Substitutions in a minibinder against an AcrR family transcriptional regulator

Target sequence: MKPDISVALTQRGPAEHERREQIINAAFDHFRHYGYAKTSVADLAKAIGVSSAYIYKFFESKQAIGEAVCSQRVGQIDQALREIANSDESATLRLRTIFKALMTKSLDLFFEDRKLHDIAAAAAAQRWTSAQNHRAEVYSIVQQVIVDGRESGEFERKTPLDEVCLAITSVMTPFSHPLMLEQKTPEQLEERVVAITSLVLRSLSN

Starting binder sequence: DDEEDEKAIIRVYKFILKITIEYALTLLEMYIENSDDGDDDERNEEIEEALVDTLEEIAELKKILKRLQEEAEEAEQ

The two are predicted to dock like this:
Amino acid sequence: MKPDISVALTQRGPAEHERREQIINAAFDHFRHYGYAKTSVADLAKAIGVSSAYIYKFFESKQAIGEAVCSQRVGQIDQALREIANSDESATLRLRTIFKALMTKSLDLFFEDRKLHDIAAAAAAQRWTSAQNHRAEVYSIVQQVIVDGRESGEFERKTPLDEVCLAITSVMTPFSHPLMLEQKTPEQLEERVVAITSLVLRSLSN
Amino acid sequence: DDEEDEKAIIRVYKFILKITIEYALTLLEMYIENSDDGDDDERNEEIEEALVDTLEEIAELKKILKRLQEEAEEAEQ
């Protein structure tokens, strides 16, 4: 006797989140290889072995799937930066690594997104929300590392915390913004991120 | 000693402000170029949003720099 697949597919919670993420991952792979315009919901359903009706339980449209792909990719950058912030390394090394990681991961996303530009156009409103969330996450991550460095005695305590965090995030934002990434080669970005990181760390030292 | 530290911090914030202004100027140039090459309203909106955000950051950095300079002058009296 076959289990009732309809009942299993309608259960919510961790299993639903995992299935939604599977659809997003399959969509990302398919969009990257074949293009957004050339990919149908039926193609995605075949790729992961489910019906189109199953996918529509999680997403209203191909556009909604595309929006979720874009949001997931930005969220993966934030997660990687938070993992660096939570590492056992010094606050100095954590901050240096975060600067470099933001630049390199944003460049990787930028080059991948050029193949996916039709999604970006269709998801303008969702992209704005994702950008705001990303900026808030970067600010929170920087704040965590600065506080840790102050508690360890590695960083100075004279400059108000909010001012330090604003200054740092102000110079970090252009390394993740697609419009600014368009304007420089990877080599130019690398030179700039090294220089800015050194200046920031010097300003934080006792 | 504290005076030299305060002057060093001021120099760093001046540099950060300079870099942030350069970002704003780049965005403005991109806006002008995109408007000349045709109507991509979505791209112009993206550039404008980024420019507004950057100008707000510049305003806040200027307030910080002014306060740091005033504090350094008070320490010298």
């Amino acid at each position: 006797m076959k289990p009732d697949i309809s009942v299993a597919l309608t259960q919510r919670g961790p299993a639903e989140h995992e299935r939604r993420e599977q659809i997003i991952n399959a969509a990302f792979d398919h969009f990257r290889h074949y293009g957004y315009a050339k990919t149908s919901v039926a193609d995605l359903a075949k790729a992961i072995g489910v019906s189109s009706a199953y996918i529509y339980k999680f997403f209203e449209s191909k556009q909604a799937i595309g929006e979720a792909v874009c949001s997931q990719r930005v969220g993966q950058i934030d997660q990687a930066l938070r993992e660096i912030a939570n590492s056992d390394e010094s606050a100095t090394l954590r901050l240096r690594t975060i600067f470099k990681a933001l630049m390199t991961k944003s460049l990787d996303l930028f080059f991948e997104d050029r193949k996916l530009h039709d999604i970006a156009a269709a998801a303008a409103a969702q992209r704005w929300t994702s950008a705001q969330n990303h900026r808030a996450e970067v600010y929170s991550i920087v704040q965590q590392v600065i506080v840790d460095g102050r508690e360890s005695g590695e960083f100075e305590r004279k400059t108000p915390l909010d001012e330090v965090c604003l200054a740092i995030t102000s110079v970090m934002t252009p390394f993740s913004h697609p419009l600014m990434l368009e304007q420089k080669t990877p080599e130019q970005l690398e030179e700039r991120v090294v220089a800015i990181t050194s200046l920031v760390l010097r300003s934080l030292s006792n | 000693d504290d005076e030299e530290d305060e002057k060093a911090i001021i120099r760093v914030y001046k540099f950060i402000l300079k870099i942030t202004i350069e970002y704003a100027l780049t965005l403005l140039e991109m806006y002008i170029e995109n408007s000349d090459d045709g109507d991509d309203d979505e791209r112009n909106e993206e550039i404008e949003e980024a420019l507004v955000d950057t100008l707000e950051e510049i305003a806040e950095l200027k307030k910080i720099l002014k306060r740091l300079q005033e504090e350094a002058e008070e320490a010298e009296q």

All structures and binding effects described here are computed predictions, not measurements.

Problem: Binder Glu49, in helix 2, rests against target Trp128. What's the verdict on E49D?

Solution: Neutral, with predicted binding about unchanged. Asp49 still meets Trp128, so the shorter acid appears to serve equally well. The starting binder remains the parent, the best design so far.

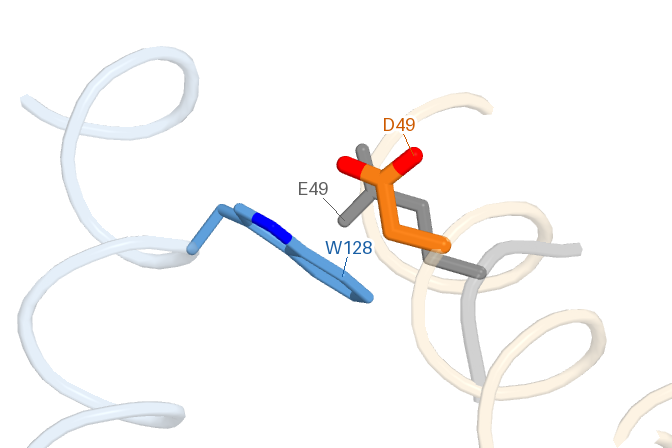
E49D beside target Trp128, with the old side chain in gray, the new one in orange and target residues in blue. These views use one predicted model apiece and draw its polar contacts as dashes; a bond that most other predictions lack is treated as absent in the text.

Problem: Binder Glu57, in helix 2, lies against target Ser170. What does E57A do to affinity?

Solution: It leaves predicted affinity about the same. Ala57 only grazes Ser170, while binder Ile19 picks up target Val171. The glutamate seems to contribute little, and the parent stays.

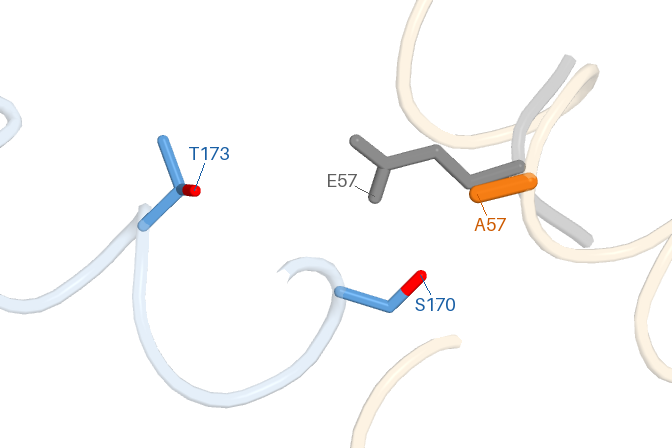
E57A with target Ser170 and Thr173.

Problem: Binder Arg43, in helix 2, forms a salt bridge with target Glu182. Does the R43D variant bind more tightly or more loosely than the parent?

Solution: More loosely, by prediction, so it is dropped. Asp43 merely brushes target Ala125, and binder Leu27 and Ile47 lose target Leu179. Reversing the charge removes the bridge, which may have held the neighbouring nonpolar surfaces together.

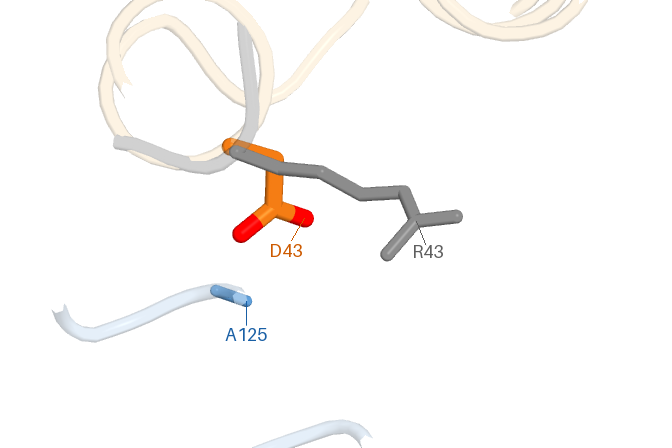
R43D near target Ala125, with the old binder overlaid on the new pose.

Problem: Binder Glu49 still sits against target Trp128. What's the verdict on E49Y?

Solution: Neutral, as modelled binding hardly moves. Tyr49 lies against target Ala125 and Arg127 instead, and binder Glu46 gains target Ala121. The ring seems to trade old contacts for equivalent ones, and the parent is unchanged.

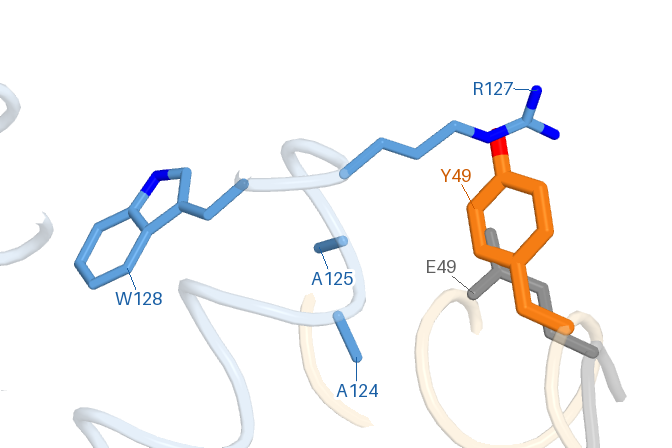
E49Y with target Ala124, Ala125, Arg127 and Trp128.

Problem: Binder Ala50, in helix 2, only just reaches target His177 and Leu179. What does A50L do to affinity?

Solution: It raises predicted affinity, and this variant becomes the parent. Leu50 settles against His177, and binder Glu46 gains target Ala121 and His177. Binder Thr26 loses target Met180 and binder Leu27 loses Leu179, but the larger nonpolar side chain probably more than compensates by filling space that alanine left empty.

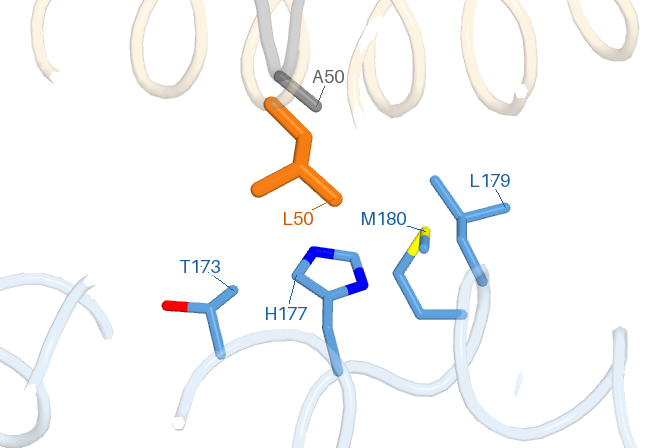
A50L with target Thr173, His177, Leu179 and Met180.

Problem: In the new parent, binder Glu57 contacts target Ser170. Does the E57L variant bind more tightly or more loosely?

Solution: Far more loosely, the prediction says, and it is discarded. No reliable pose emerges, so contacts cannot explain the loss. Since alanine was tolerated in the earlier parent, the missing charge is an unlikely cause; branched leucine may fit poorly beside the serine.

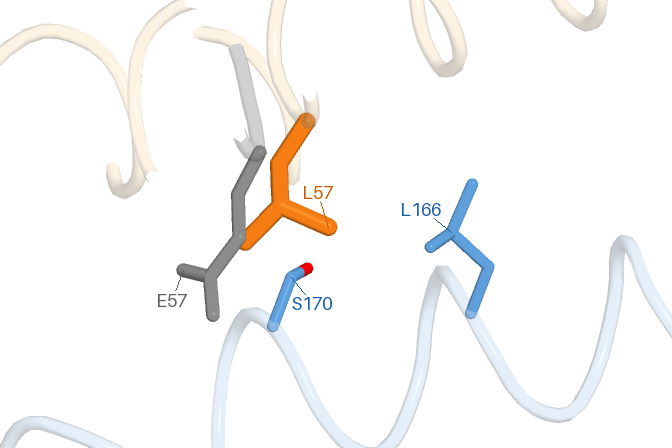
E57L with target Leu166 and Ser170.

Problem: Binder Val12, in helix 1, touches target Leu199 and Ser203. What's the verdict on V12I?

Solution: Neutral, with computed binding about level. Ile12 keeps those partners and adds target Arg202, while binder Tyr23 gains packing and a backbone hydrogen bond with target Val171. Added contacts need not bring a gain, and the parent keeps Val12.

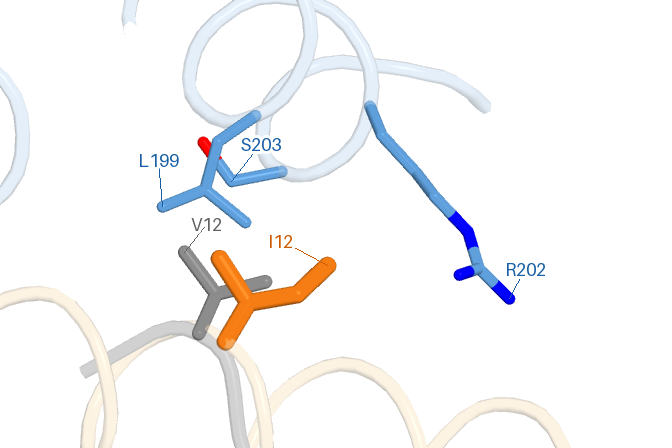
V12I with target Leu199, Arg202 and Ser203.

Problem: Binder Tyr23, in helix 1, lies on target Pro174 and Met180. What does Y23E do to affinity?

Solution: It leaves expected affinity much as it was, and is not adopted. Glu23 touches the same residues, binder Glu42 gains target Ala121, and binder Leu50 gains Met180. The nonpolar stretch of glutamate may stand in for part of the ring.

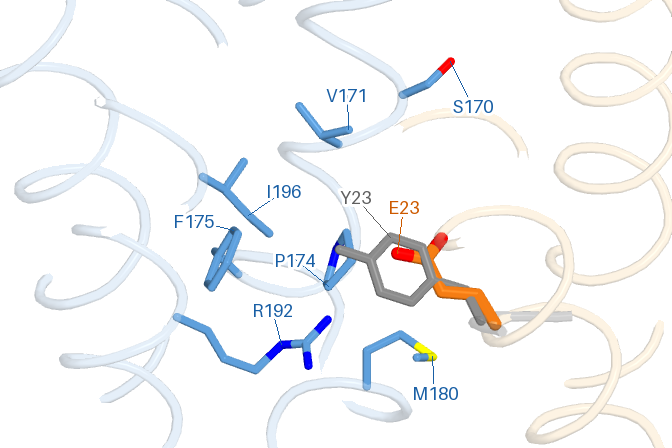
Y23E amid target residues including Val171, Pro174, Met180 and Arg192.

Problem: Binder Arg43 pairs with target Glu182 in this parent too. Does the R43Y variant bind more tightly or more loosely?

Solution: Much more loosely in the model, so Arg43 stays. Tyr43 leans on target Leu179, but binder Ile47 loses that residue, binder Glu46 loses target His177, and binder Ile19 loses target Ile196. Both an acid and an aromatic fare worse here, suggesting that the positive charge matters.

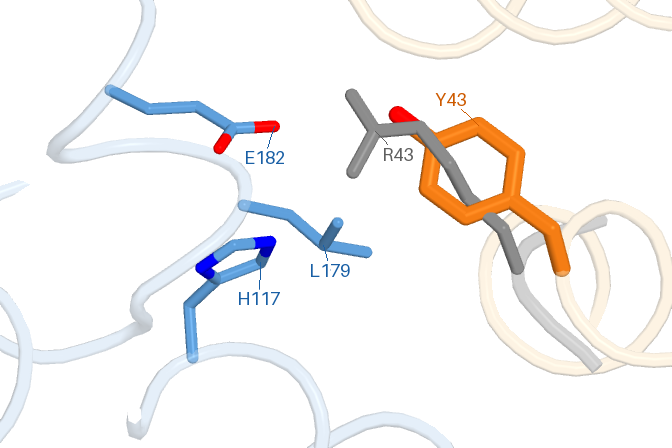
R43Y with target His117, Leu179 and Glu182.

Problem: Binder Tyr13, in helix 1, covers target Ala167. What's the verdict on Y13R?

Solution: Strongly unfavourable, with far weaker predicted binding, and the parent stands. Arg13 only skims target Thr159, Glu163 and Val164. Binder Glu46 loses target His177 and gains Ala125, and binder Leu61 gains target Leu166. A flexible, charged side chain is probably a poor replacement for a ring on the alanine's methyl group.

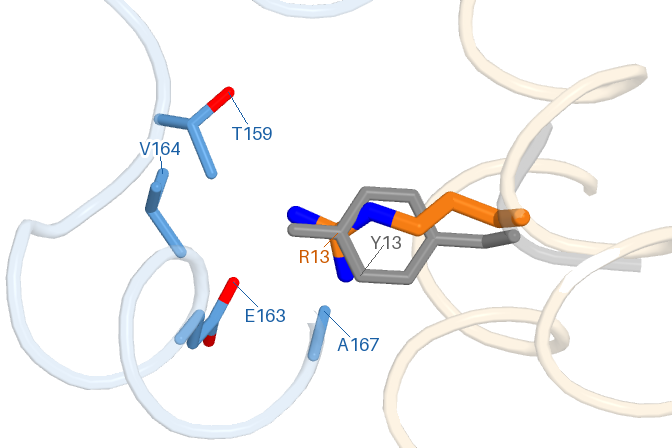
Y13R with target Thr159, Glu163, Val164 and Ala167.

Problem: In the current parent, binder Glu49 rests on target Ala124. What does E49M do to affinity?

Solution: It raises computed affinity, giving a new parent that carries A50L and E49M. Met49 lies against target Trp128. Binder Tyr23 gains packing and a backbone hydrogen bond with target Val171, binder Glu42 hydrogen-bonds to the Ala124 backbone, and binder Glu46 loses target Ala121, His177 and Leu179. Flexible, nonpolar methionine may suit the tryptophan better than an acid or a rigid ring, although aspartate and tyrosine were tried before A50L.

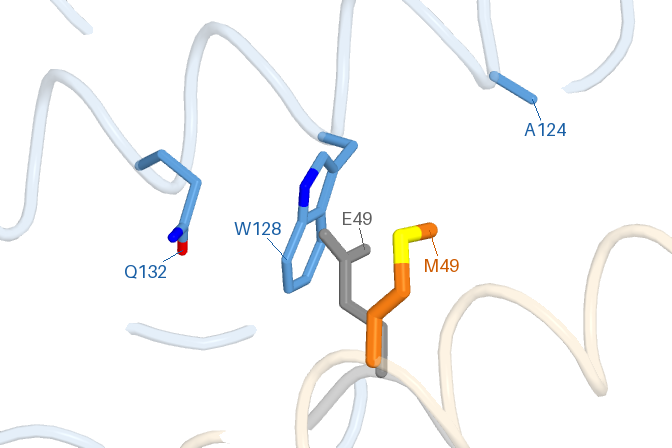
E49M with target Ala124, Trp128 and Gln132.

Problem: Binder Arg67, in helix 2, makes a salt bridge with target Glu163. Does the R67D variant bind more tightly or more loosely than the parent?

Solution: It is predicted to bind far more loosely and is set aside. The model finds no dependable pose, so the new contacts are unknown. A plausible reason is that aspartate turns attraction to Glu163 into repulsion.

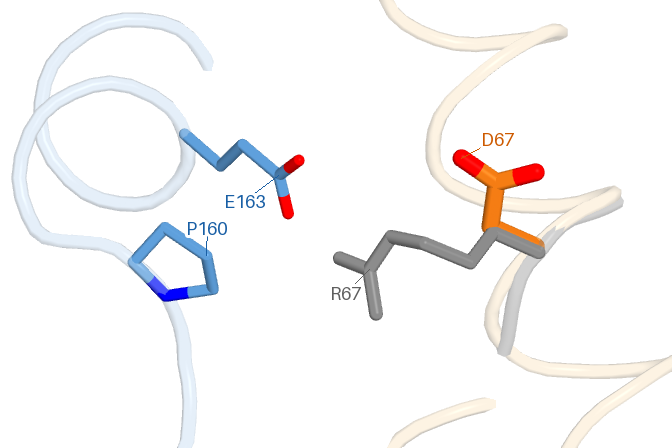
R67D with target Pro160 and Glu163.

Problem: Binder Glu22, in helix 1, forms a salt bridge with target Arg192. What's the verdict on E22Y?

Solution: Very unfavourable, with much weaker modelled binding, so Glu22 is kept. Tyr22 finds no consistent partner. Binder Tyr23 loses its hold on target Val171 and binder Thr26 loses target Gln183, though binder Glu46 regains target Ala121. Removing the charge pair, or adding bulk, may unsettle this stretch of helix.

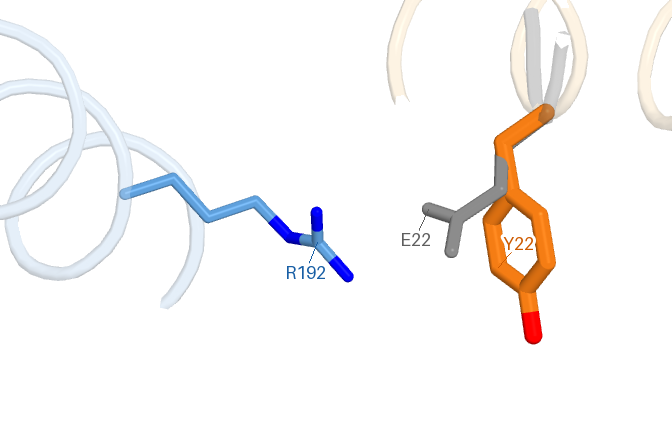
E22Y with target Arg192.

Problem: Binder Thr26, in helix 1, sits against target Gln183. What does T26N do to affinity?

Solution: It lowers predicted affinity and is not carried forward. Asn26 keeps the contact and adds a hydrogen bond to Gln183. In helix 2, binder Glu42 lets go of target Ala124 and binder Glu46 loses a salt bridge with target Arg127, despite new packing on target Ala121 and Ala125. These distant shifts may outweigh the hydrogen bond, but the local contacts do not explain the decline.

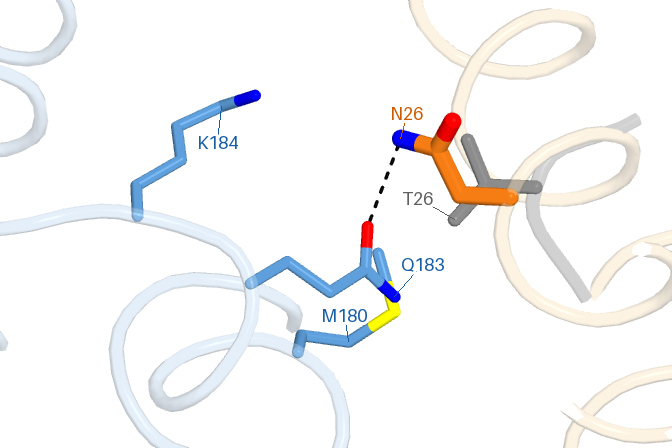
T26N with target Met180, Gln183 and Lys184.

Problem: Binder Phe15, in helix 1, contacts target Leu199. Does the F15L variant bind more tightly or more loosely than the parent?

Solution: More tightly, by prediction, and it becomes the parent. Leu15 keeps Leu199, while binder Ile9, Ile16 and Ile19 gain target Ser203, Leu199 and Val171, respectively. Binder Asp2 loses its salt bridge with target Lys158, and binder Glu42 loses target Ala124. The smaller side chain may let helix 1 seat more snugly.

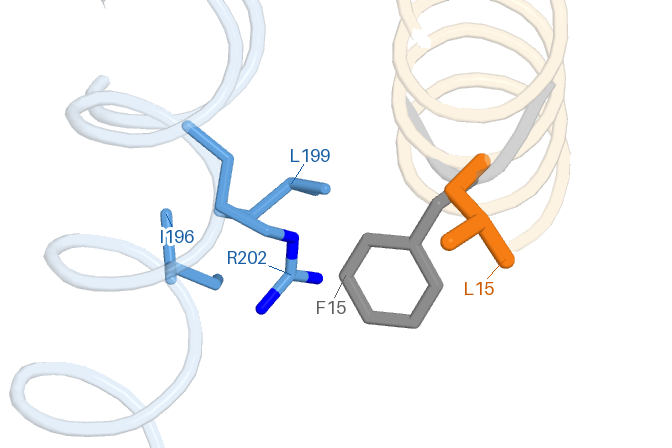
F15L with target Ile196, Leu199 and Arg202.

The best design overall carries F15L, E49M and A50L. It is predicted to bind far better than the starting binder, with a confidently modelled interface.

Final binder sequence: DDEEDEKAIIRVYKLILKITIEYALTLLEMYIENSDDGDDDERNEEIEMLLVDTLEEIAELKKILKRLQEEAEEAEQ

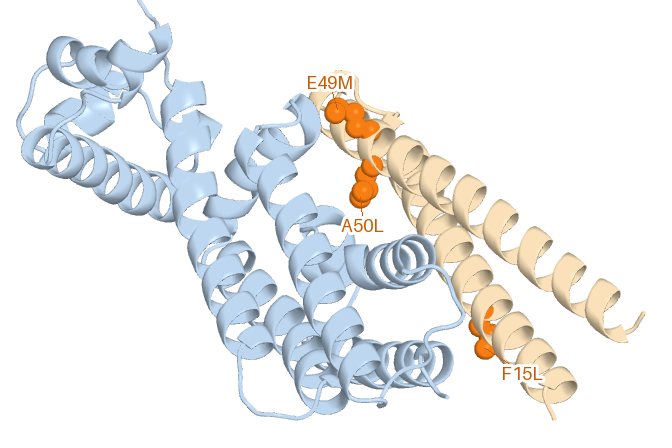
The final complex, with the target in pale blue, the binder in pale orange and the side chains that differ from the start as orange spheres.

For this target, the predictions favor largely nonpolar packing supported by charge pairs. On binder helix 1, Val12, Leu15, Ile16 and Ile19 cover the patch formed by target Val171, Ile196 and Leu199, with leucine preferred to phenylalanine at 15. Binder Tyr13 belongs over target Ala167. On helix 2, the predictions favor leucine at 50, against target His177 and Met180, and methionine at 49, which touches target Arg127 in the final model.

They also favor keeping binder Arg43 opposite target Glu182 and binder Arg67 opposite target Glu163. Binder Glu22 is worth retaining too, although its bridge to target Arg192 is not among the final model's contacts. Binder positions 12, 23 and 57 tolerate isoleucine, glutamate and alanine, respectively. The choices to avoid, on these predictions, are aspartate at 43 or 67, tyrosine at 22 or 43, arginine at 13, asparagine at 26 and leucine at 57.